Designing a minibinder for a bacterial response regulator receiver domain

The target is a bacterial response regulator receiver domain-containing protein.

Target sequence: MTQLKRILHIDDDDDIREIVGIALRDVGGFELAQGSAGKDAAGIARDFRPDLVILDMMMPHMDGRATLEALRAEPGLEDVPAIFMTAKTGGEIDGVAADSGAIAVITKPFDVMTLCDEVQDAWSRCGEARRAG

Starting binder: QNKFDSKDSDKKRDKLIEKLLKYLERKIKEFNKHAGSEEVDEEDIERFIQLIEQIINVFLRYLKKEIERARR

All structures and outcomes here are computed predictions, with no experimental test behind them.

Q: With the starting binder as the reference, what does Leu20 to Phe do in its first helix?

A: The modelled interface deteriorates. Leu20 rests against the target's Ile19, whereas the mutant cannot be placed reliably on the target. The ring may be too bulky for this spot.

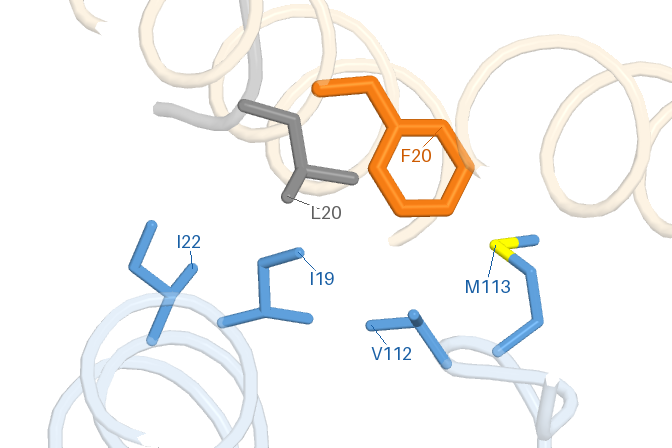
Leu20 to Phe, overlaid on the reference pose near target Ile19, Ile22, Val112 and Met113, with the old side chain gray, the new orange and the target blue. The close-ups each come from a single predicted structure, whose polar contacts are dashed; the text goes by what most predictions agree on, which may be fewer bonds.

Q: Farther along that helix, what about Lys27 to Asn?

A: This makes the modelled interface deteriorate. Lys27 forms a salt bridge with the target's Asp15, and the mutant has no dependable binding mode. Asparagine, shorter and neutral, probably cannot stand in for that charge pair.

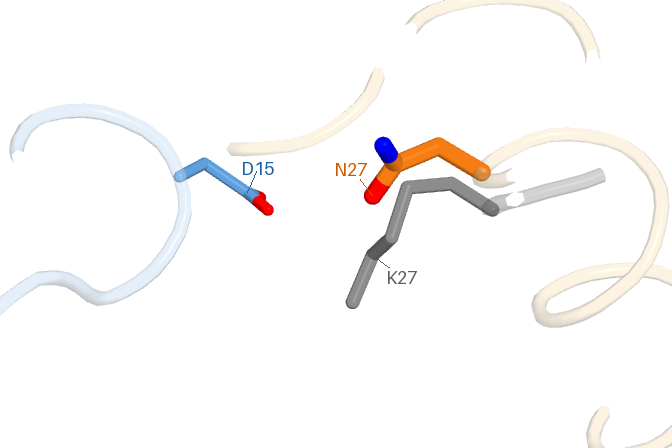
Lys27 to Asn beside target Asp15.

Q: What if Leu16 to Phe, in the first helix, accompanies Gln54 to Trp, in the second?

A: The modelled interface holds about level, and the reference stays. Phe16 keeps leucine's contacts with target Val27, Val112 and Met113, trading Ala23 for Ile22. Trp54 keeps glutamine's packing on target Ile19, Pro109 and Phe110 and its hydrogen bond to the Phe110 backbone, and adds the target's Ile16. Elsewhere, binder Tyr23 gains packing while Lys15, Leu51 and Val58 lose some, so the changes may cancel.

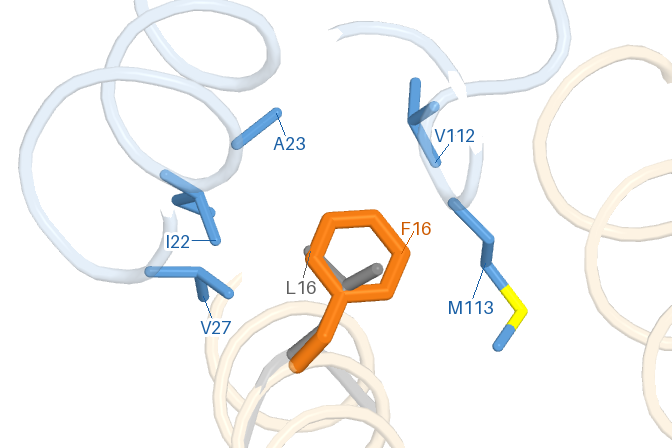
Leu16 to Phe among target Ile22, Ala23, Val27, Val112 and Met113.

Q: How does Lys12 to Ile fare, early in the first helix?

A: The modelled interface deteriorates, leaving the binder's position uncertain. Lys12 lies against the target's Val27. Isoleucine might seem a natural partner for valine, so this contact alone does not explain the result.

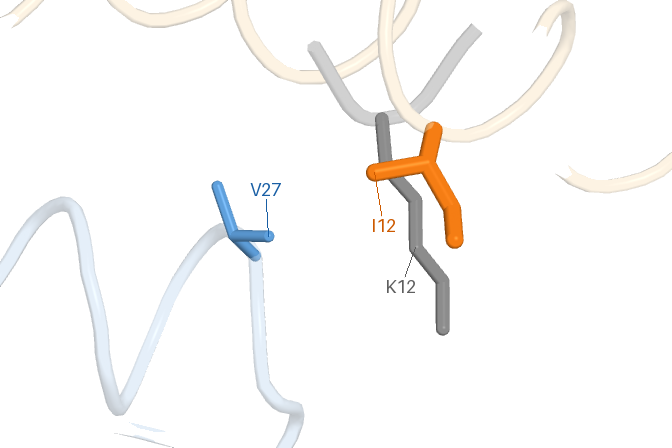
Lys12 to Ile beside target Val27.

Q: And Lys12 to Phe together with Leu16 to Trp?

A: Again the modelled interface deteriorates, with no credible docking. Both original residues touch the target's Val27, and two rings could crowd it, though neither replacement can be singled out.

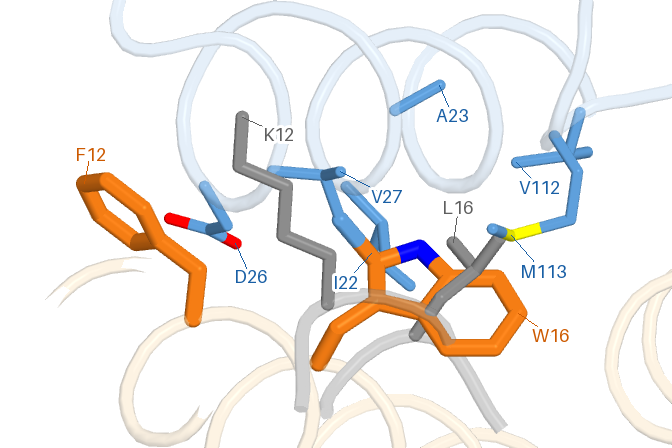
Leu16 to Trp and Lys12 to Phe near target Asp26, Val27, Val112 and Met113.

Q: What does Leu16 to Phe do alone?

A: On its own, it makes the modelled interface deteriorate. Leucine's fit among target Ala23, Val27, Val112 and Met113 gives way to an unsettled placement. This suggests that Trp54 offsets a cost of Phe16 in the earlier double mutant.

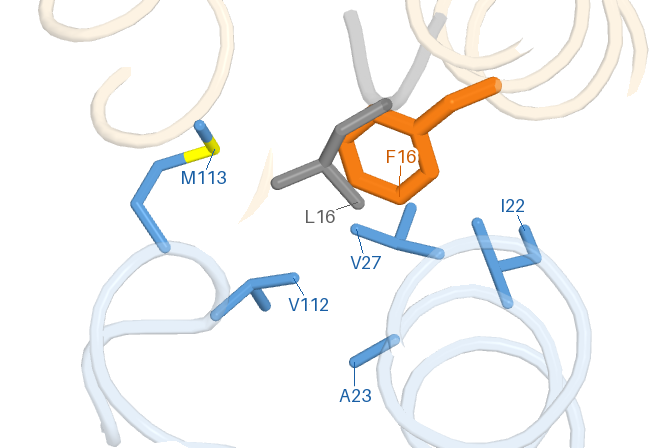
Leu16 to Phe facing target Ala23, Val27, Val112 and Met113.

Q: Suppose the replacement is smaller, Leu16 to Thr?

A: The modelled interface deteriorates here too, and no clear arrangement emerges. Short and partly polar, threonine probably underfills the hydrophobic pocket that leucine occupies.

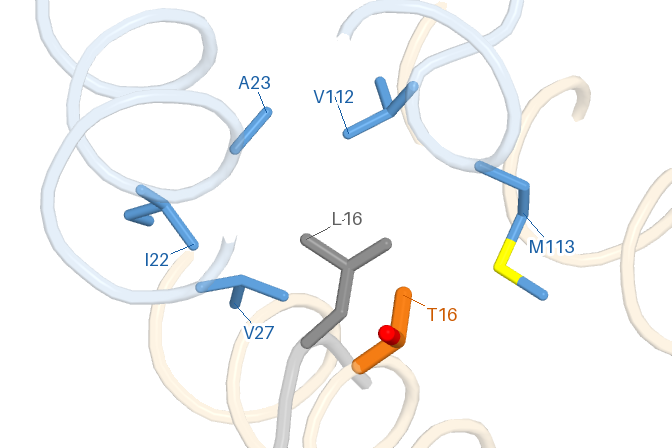
Leu16 to Thr, overlaid on the reference pose near target Ala23, Val27 and Val112.

Q: What about a charge there, Leu16 to Glu?

A: The result is a deterioration of the modelled interface, with no trustworthy pose. Burying a carboxylate among leucine's nonpolar neighbours would likely be costly.

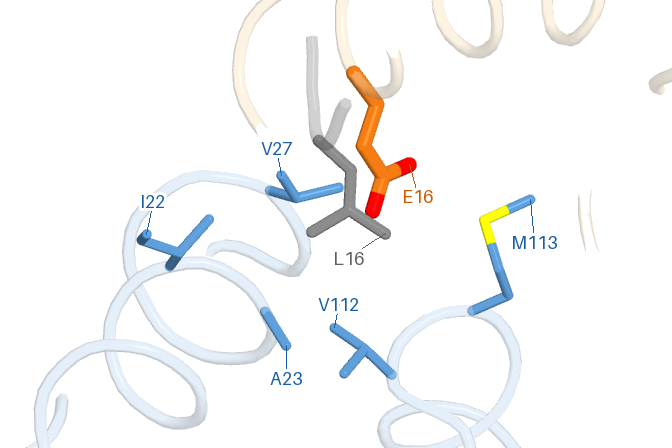
Leu16 to Glu, overlaid on the reference pose near target Val27, Val112 and Met113.

Q: In the second helix, what follows from Arg47 to Asn?

A: The modelled interface is essentially unchanged, so Arg47 stays. Arginine only brushes target Asp12, Asp13 and Asp15, and asparagine brushes just Asp13. Being near acidic residues apparently counts for little without a steady salt bridge.

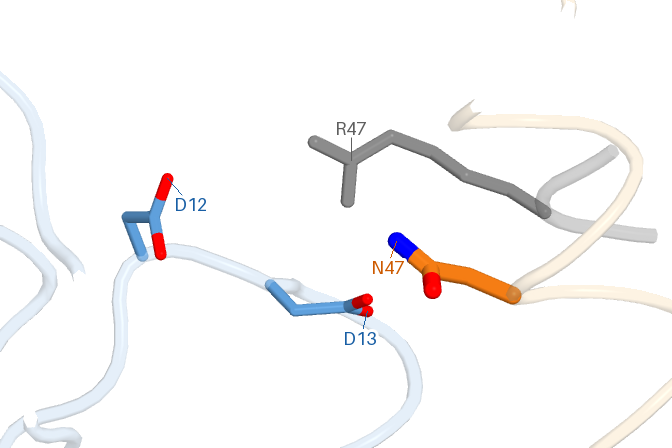
Arg47 to Asn near target Asp12 and Asp13.

Q: Back in the first helix, how does Lys27 to Gly turn out?

A: The modelled interface deteriorates, and the docking becomes unreliable. Glycine has no side chain to pair with the target's Asp15 and may also loosen the helix. Together with the asparagine result, this points to a need for the salt bridge.

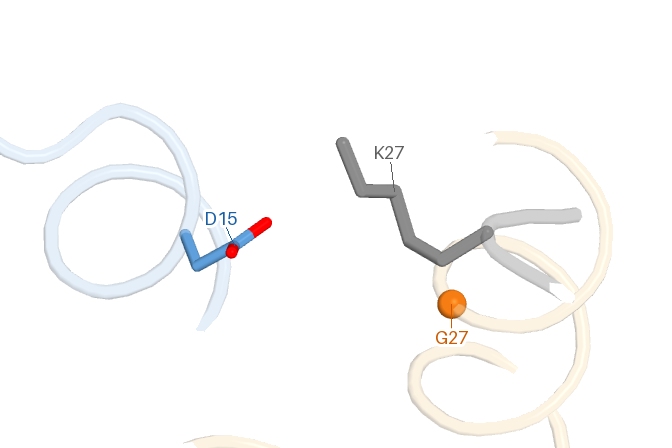
Lys27 to Gly, overlaid on the reference pose beside target Asp15.

Q: What comes of pairing Asp8 to Ile, in the binder's opening loop, with Val58 to Ala, in its second helix?

A: The modelled interface improves greatly, and this mutant becomes the reference. Asp8 has no lasting target contact, while Ile8 grazes target Met113 and Asp117. Val58 packs against target Val112 and Met113, while Ala58 only skims Met113, and binder Leu20 now reaches target Ile22. Removing a negative charge near Asp117 may help, or alanine may let the helices settle closer, but the two effects cannot be separated.

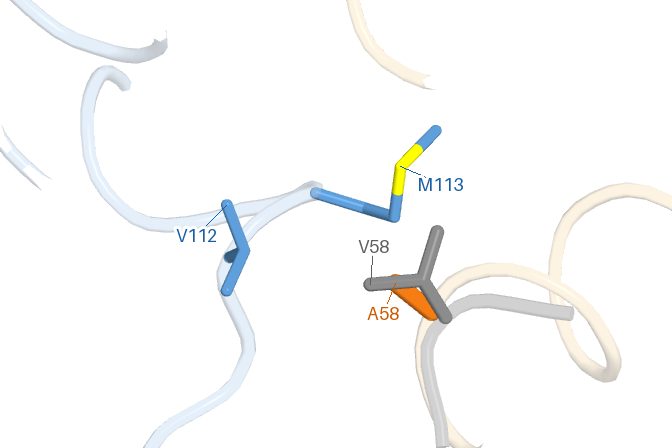
Val58 to Ala beside target Val112 and Met113.

Q: From this reference, what do Leu16 to Met and Lys27 to Gln do together?

A: They make the modelled interface deteriorate. Met16 keeps most of the pocket contacts but loses target Ile22, which Leu16 touches in this reference. Gln27 offers only a glancing contact with target Asp15 in place of the salt bridge. Either loss could outweigh the packing that binder Ala58 gains on target Val112.

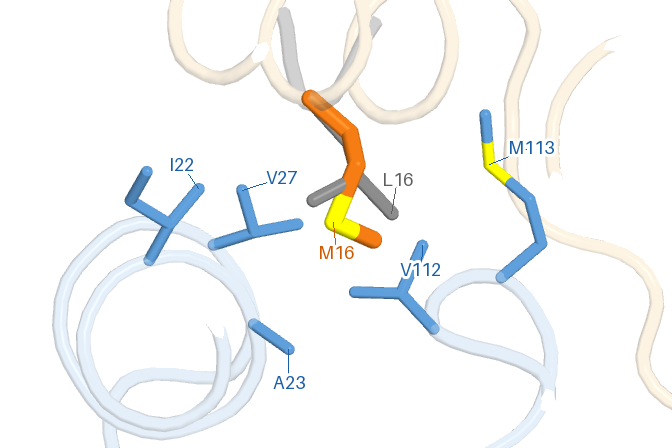
Leu16 to Met among target Ile22, Ala23, Val27, Val112 and Met113.

Q: Late in the second helix, what is the effect of Arg61 to His?

A: The modelled interface improves, and His61 joins the reference. Arginine forms a salt bridge with the target's Asp111. Histidine hydrogen-bonds to the same residue and also packs against target Met113, so its compact ring seems to suit a spot where polar and nonpolar surfaces meet.

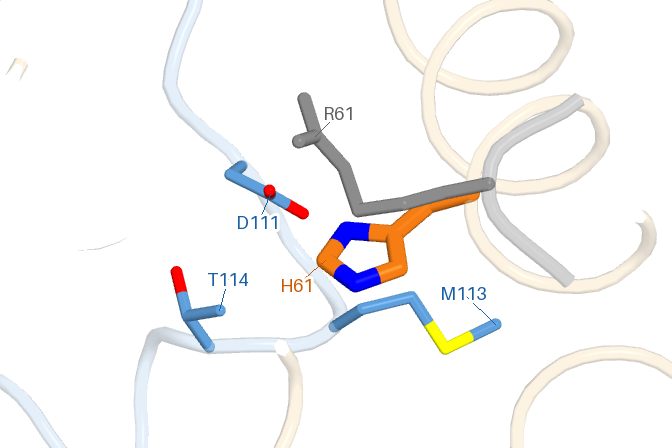
Arg61 to His near target Asp111, Met113 and Thr114.

Q: Next door, what happens with Tyr62 to His?

A: The modelled interface deteriorates sharply. Both rings touch the target's Met113, but three other binder residues lose packing on the target: Arg13 on Met113, Leu20 on Ile22 and Gln54 on Pro109. The larger tyrosine may brace the binder's overall seating.

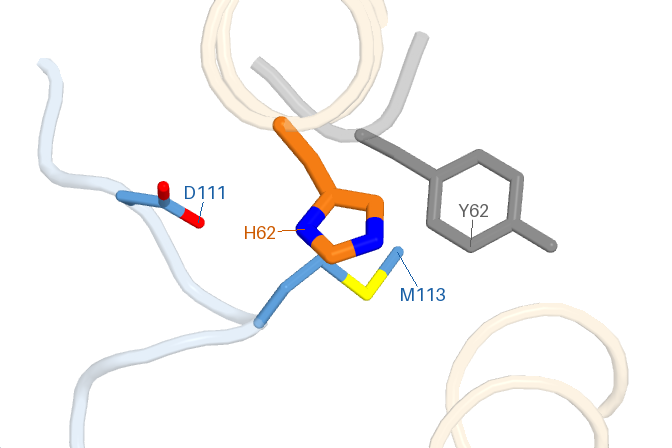
Tyr62 to His near target Asp111 and Met113, with the reference overlaid on the mutant's pose.

Q: How does Leu16 to Trp fare as a single replacement?

A: A severe deterioration of the modelled interface follows. Leucine nestles among target Ile22, Ala23, Val27, Val112 and Met113, whereas the mutant finds no convincing placement. The pocket appears to select for leucine's size and shape as well as its hydrophobicity.

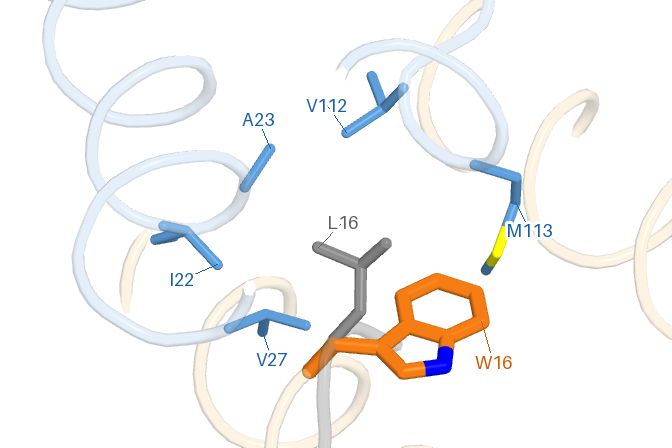
Leu16 to Trp, overlaid on the reference pose near target Ile22, Val27, Val112 and Met113.

Q: In the opening loop, what does Lys7 to Arg change?

A: The modelled interface stays much the same, and Lys7 is kept. Both residues lie against target Asp117 and hydrogen-bond to it through their own backbone. Arginine adds a salt bridge to target Asp121, perhaps too exposed to matter, while nearby packing shifts both ways.

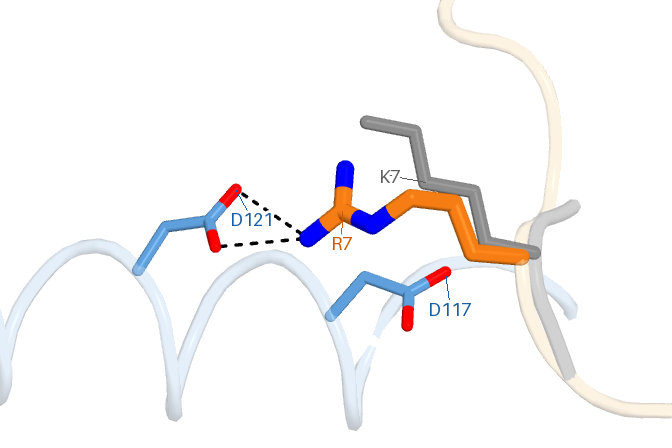
Lys7 to Arg beside target Asp117 and Asp121.

Q: What about Ala58 to Glu, in the second helix?

A: The modelled interface deteriorates markedly. Ala58 sits against target Val112 and Met113 in the current reference. Glutamate keeps only Val112 and brings its negative charge close to target Asp111. Binder His61 loses its hydrogen bond to that aspartate, and Leu20 and Gln54 lose packing, which suggests that repulsion and bulk disturb the fit.

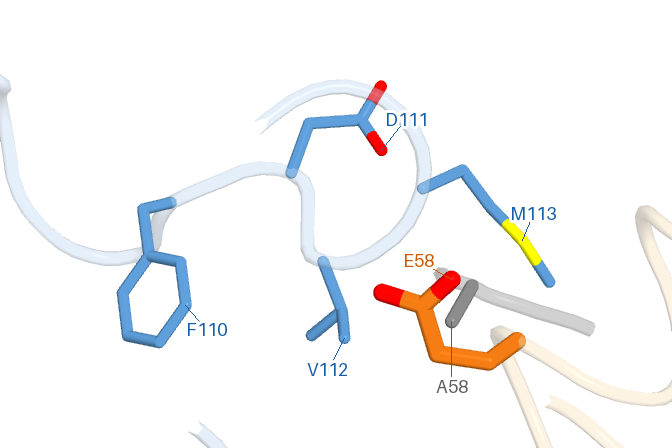
Ala58 to Glu near target Phe110, Asp111, Val112 and Met113.

Q: One helical turn earlier, what does Gln54 to Leu do?

A: The modelled interface improves, and the mutant becomes the reference. Leucine gives up the hydrogen bond to the target's Phe110 backbone, keeps the packing on Ile19, Pro109 and Phe110, and adds Val112. Binder Leu51 and Ile55 also close in on target Ile19. Hydrophobic coverage seems worth more here than the hydrogen bond, which would also fit the apparent help from Trp54.

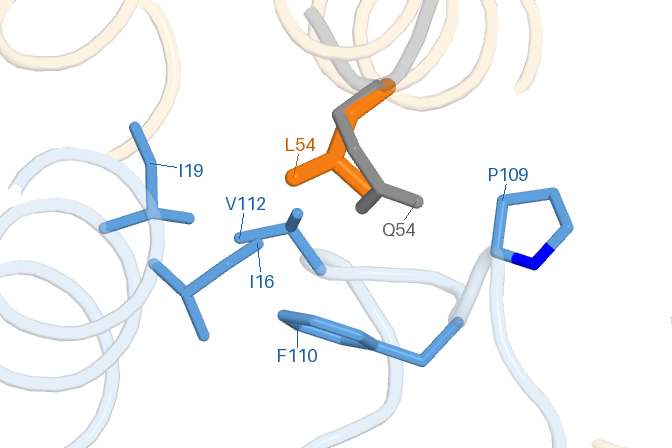
Gln54 to Leu among target Ile16, Ile19, Pro109, Phe110 and Val112.

That mutant is the best design overall, carrying Asp8 to Ile, Gln54 to Leu, Val58 to Ala and Arg61 to His. Its modelled interface is greatly improved over the start and is predicted with confidence.

Final binder: QNKFDSKISDKKRDKLIEKLLKYLERKIKEFNKHAGSEEVDEEDIERFIQLIELIINAFLHYLKKEIERARR

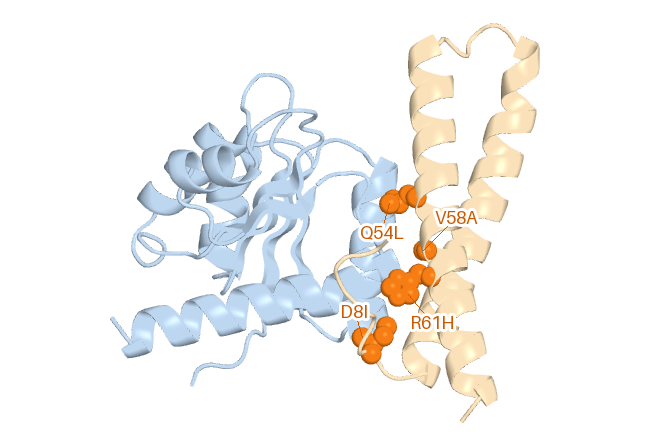
The final complex, with the target pale blue, the binder pale orange and the side chains that differ from the start as orange spheres.

For this target, the predictions favor close-fitting nonpolar side chains over the patch formed by its Ile19, Ile22, Ala23, Val27, Pro109, Phe110, Val112 and Met113. On the binder, that means leucine at 16, 20 and 54, with tyrosine at 62 against Met113. They also favor alanine at 58 with isoleucine at 8, although these are tested only as a pair and Ile8 makes no steady contact in the final model.

Around the patch, the predictions favor keeping binder Lys12 against target Val27, Lys27 paired with target Asp15, and His61 hydrogen-bonded to target Asp111. Binder positions 7 and 47 tolerate the replacements tried. The things to avoid are aromatic bulk at 16 or 20, a small or charged residue at 16, a neutral residue at 27, histidine at 62, and a negative charge at 58 beside the target's Asp111.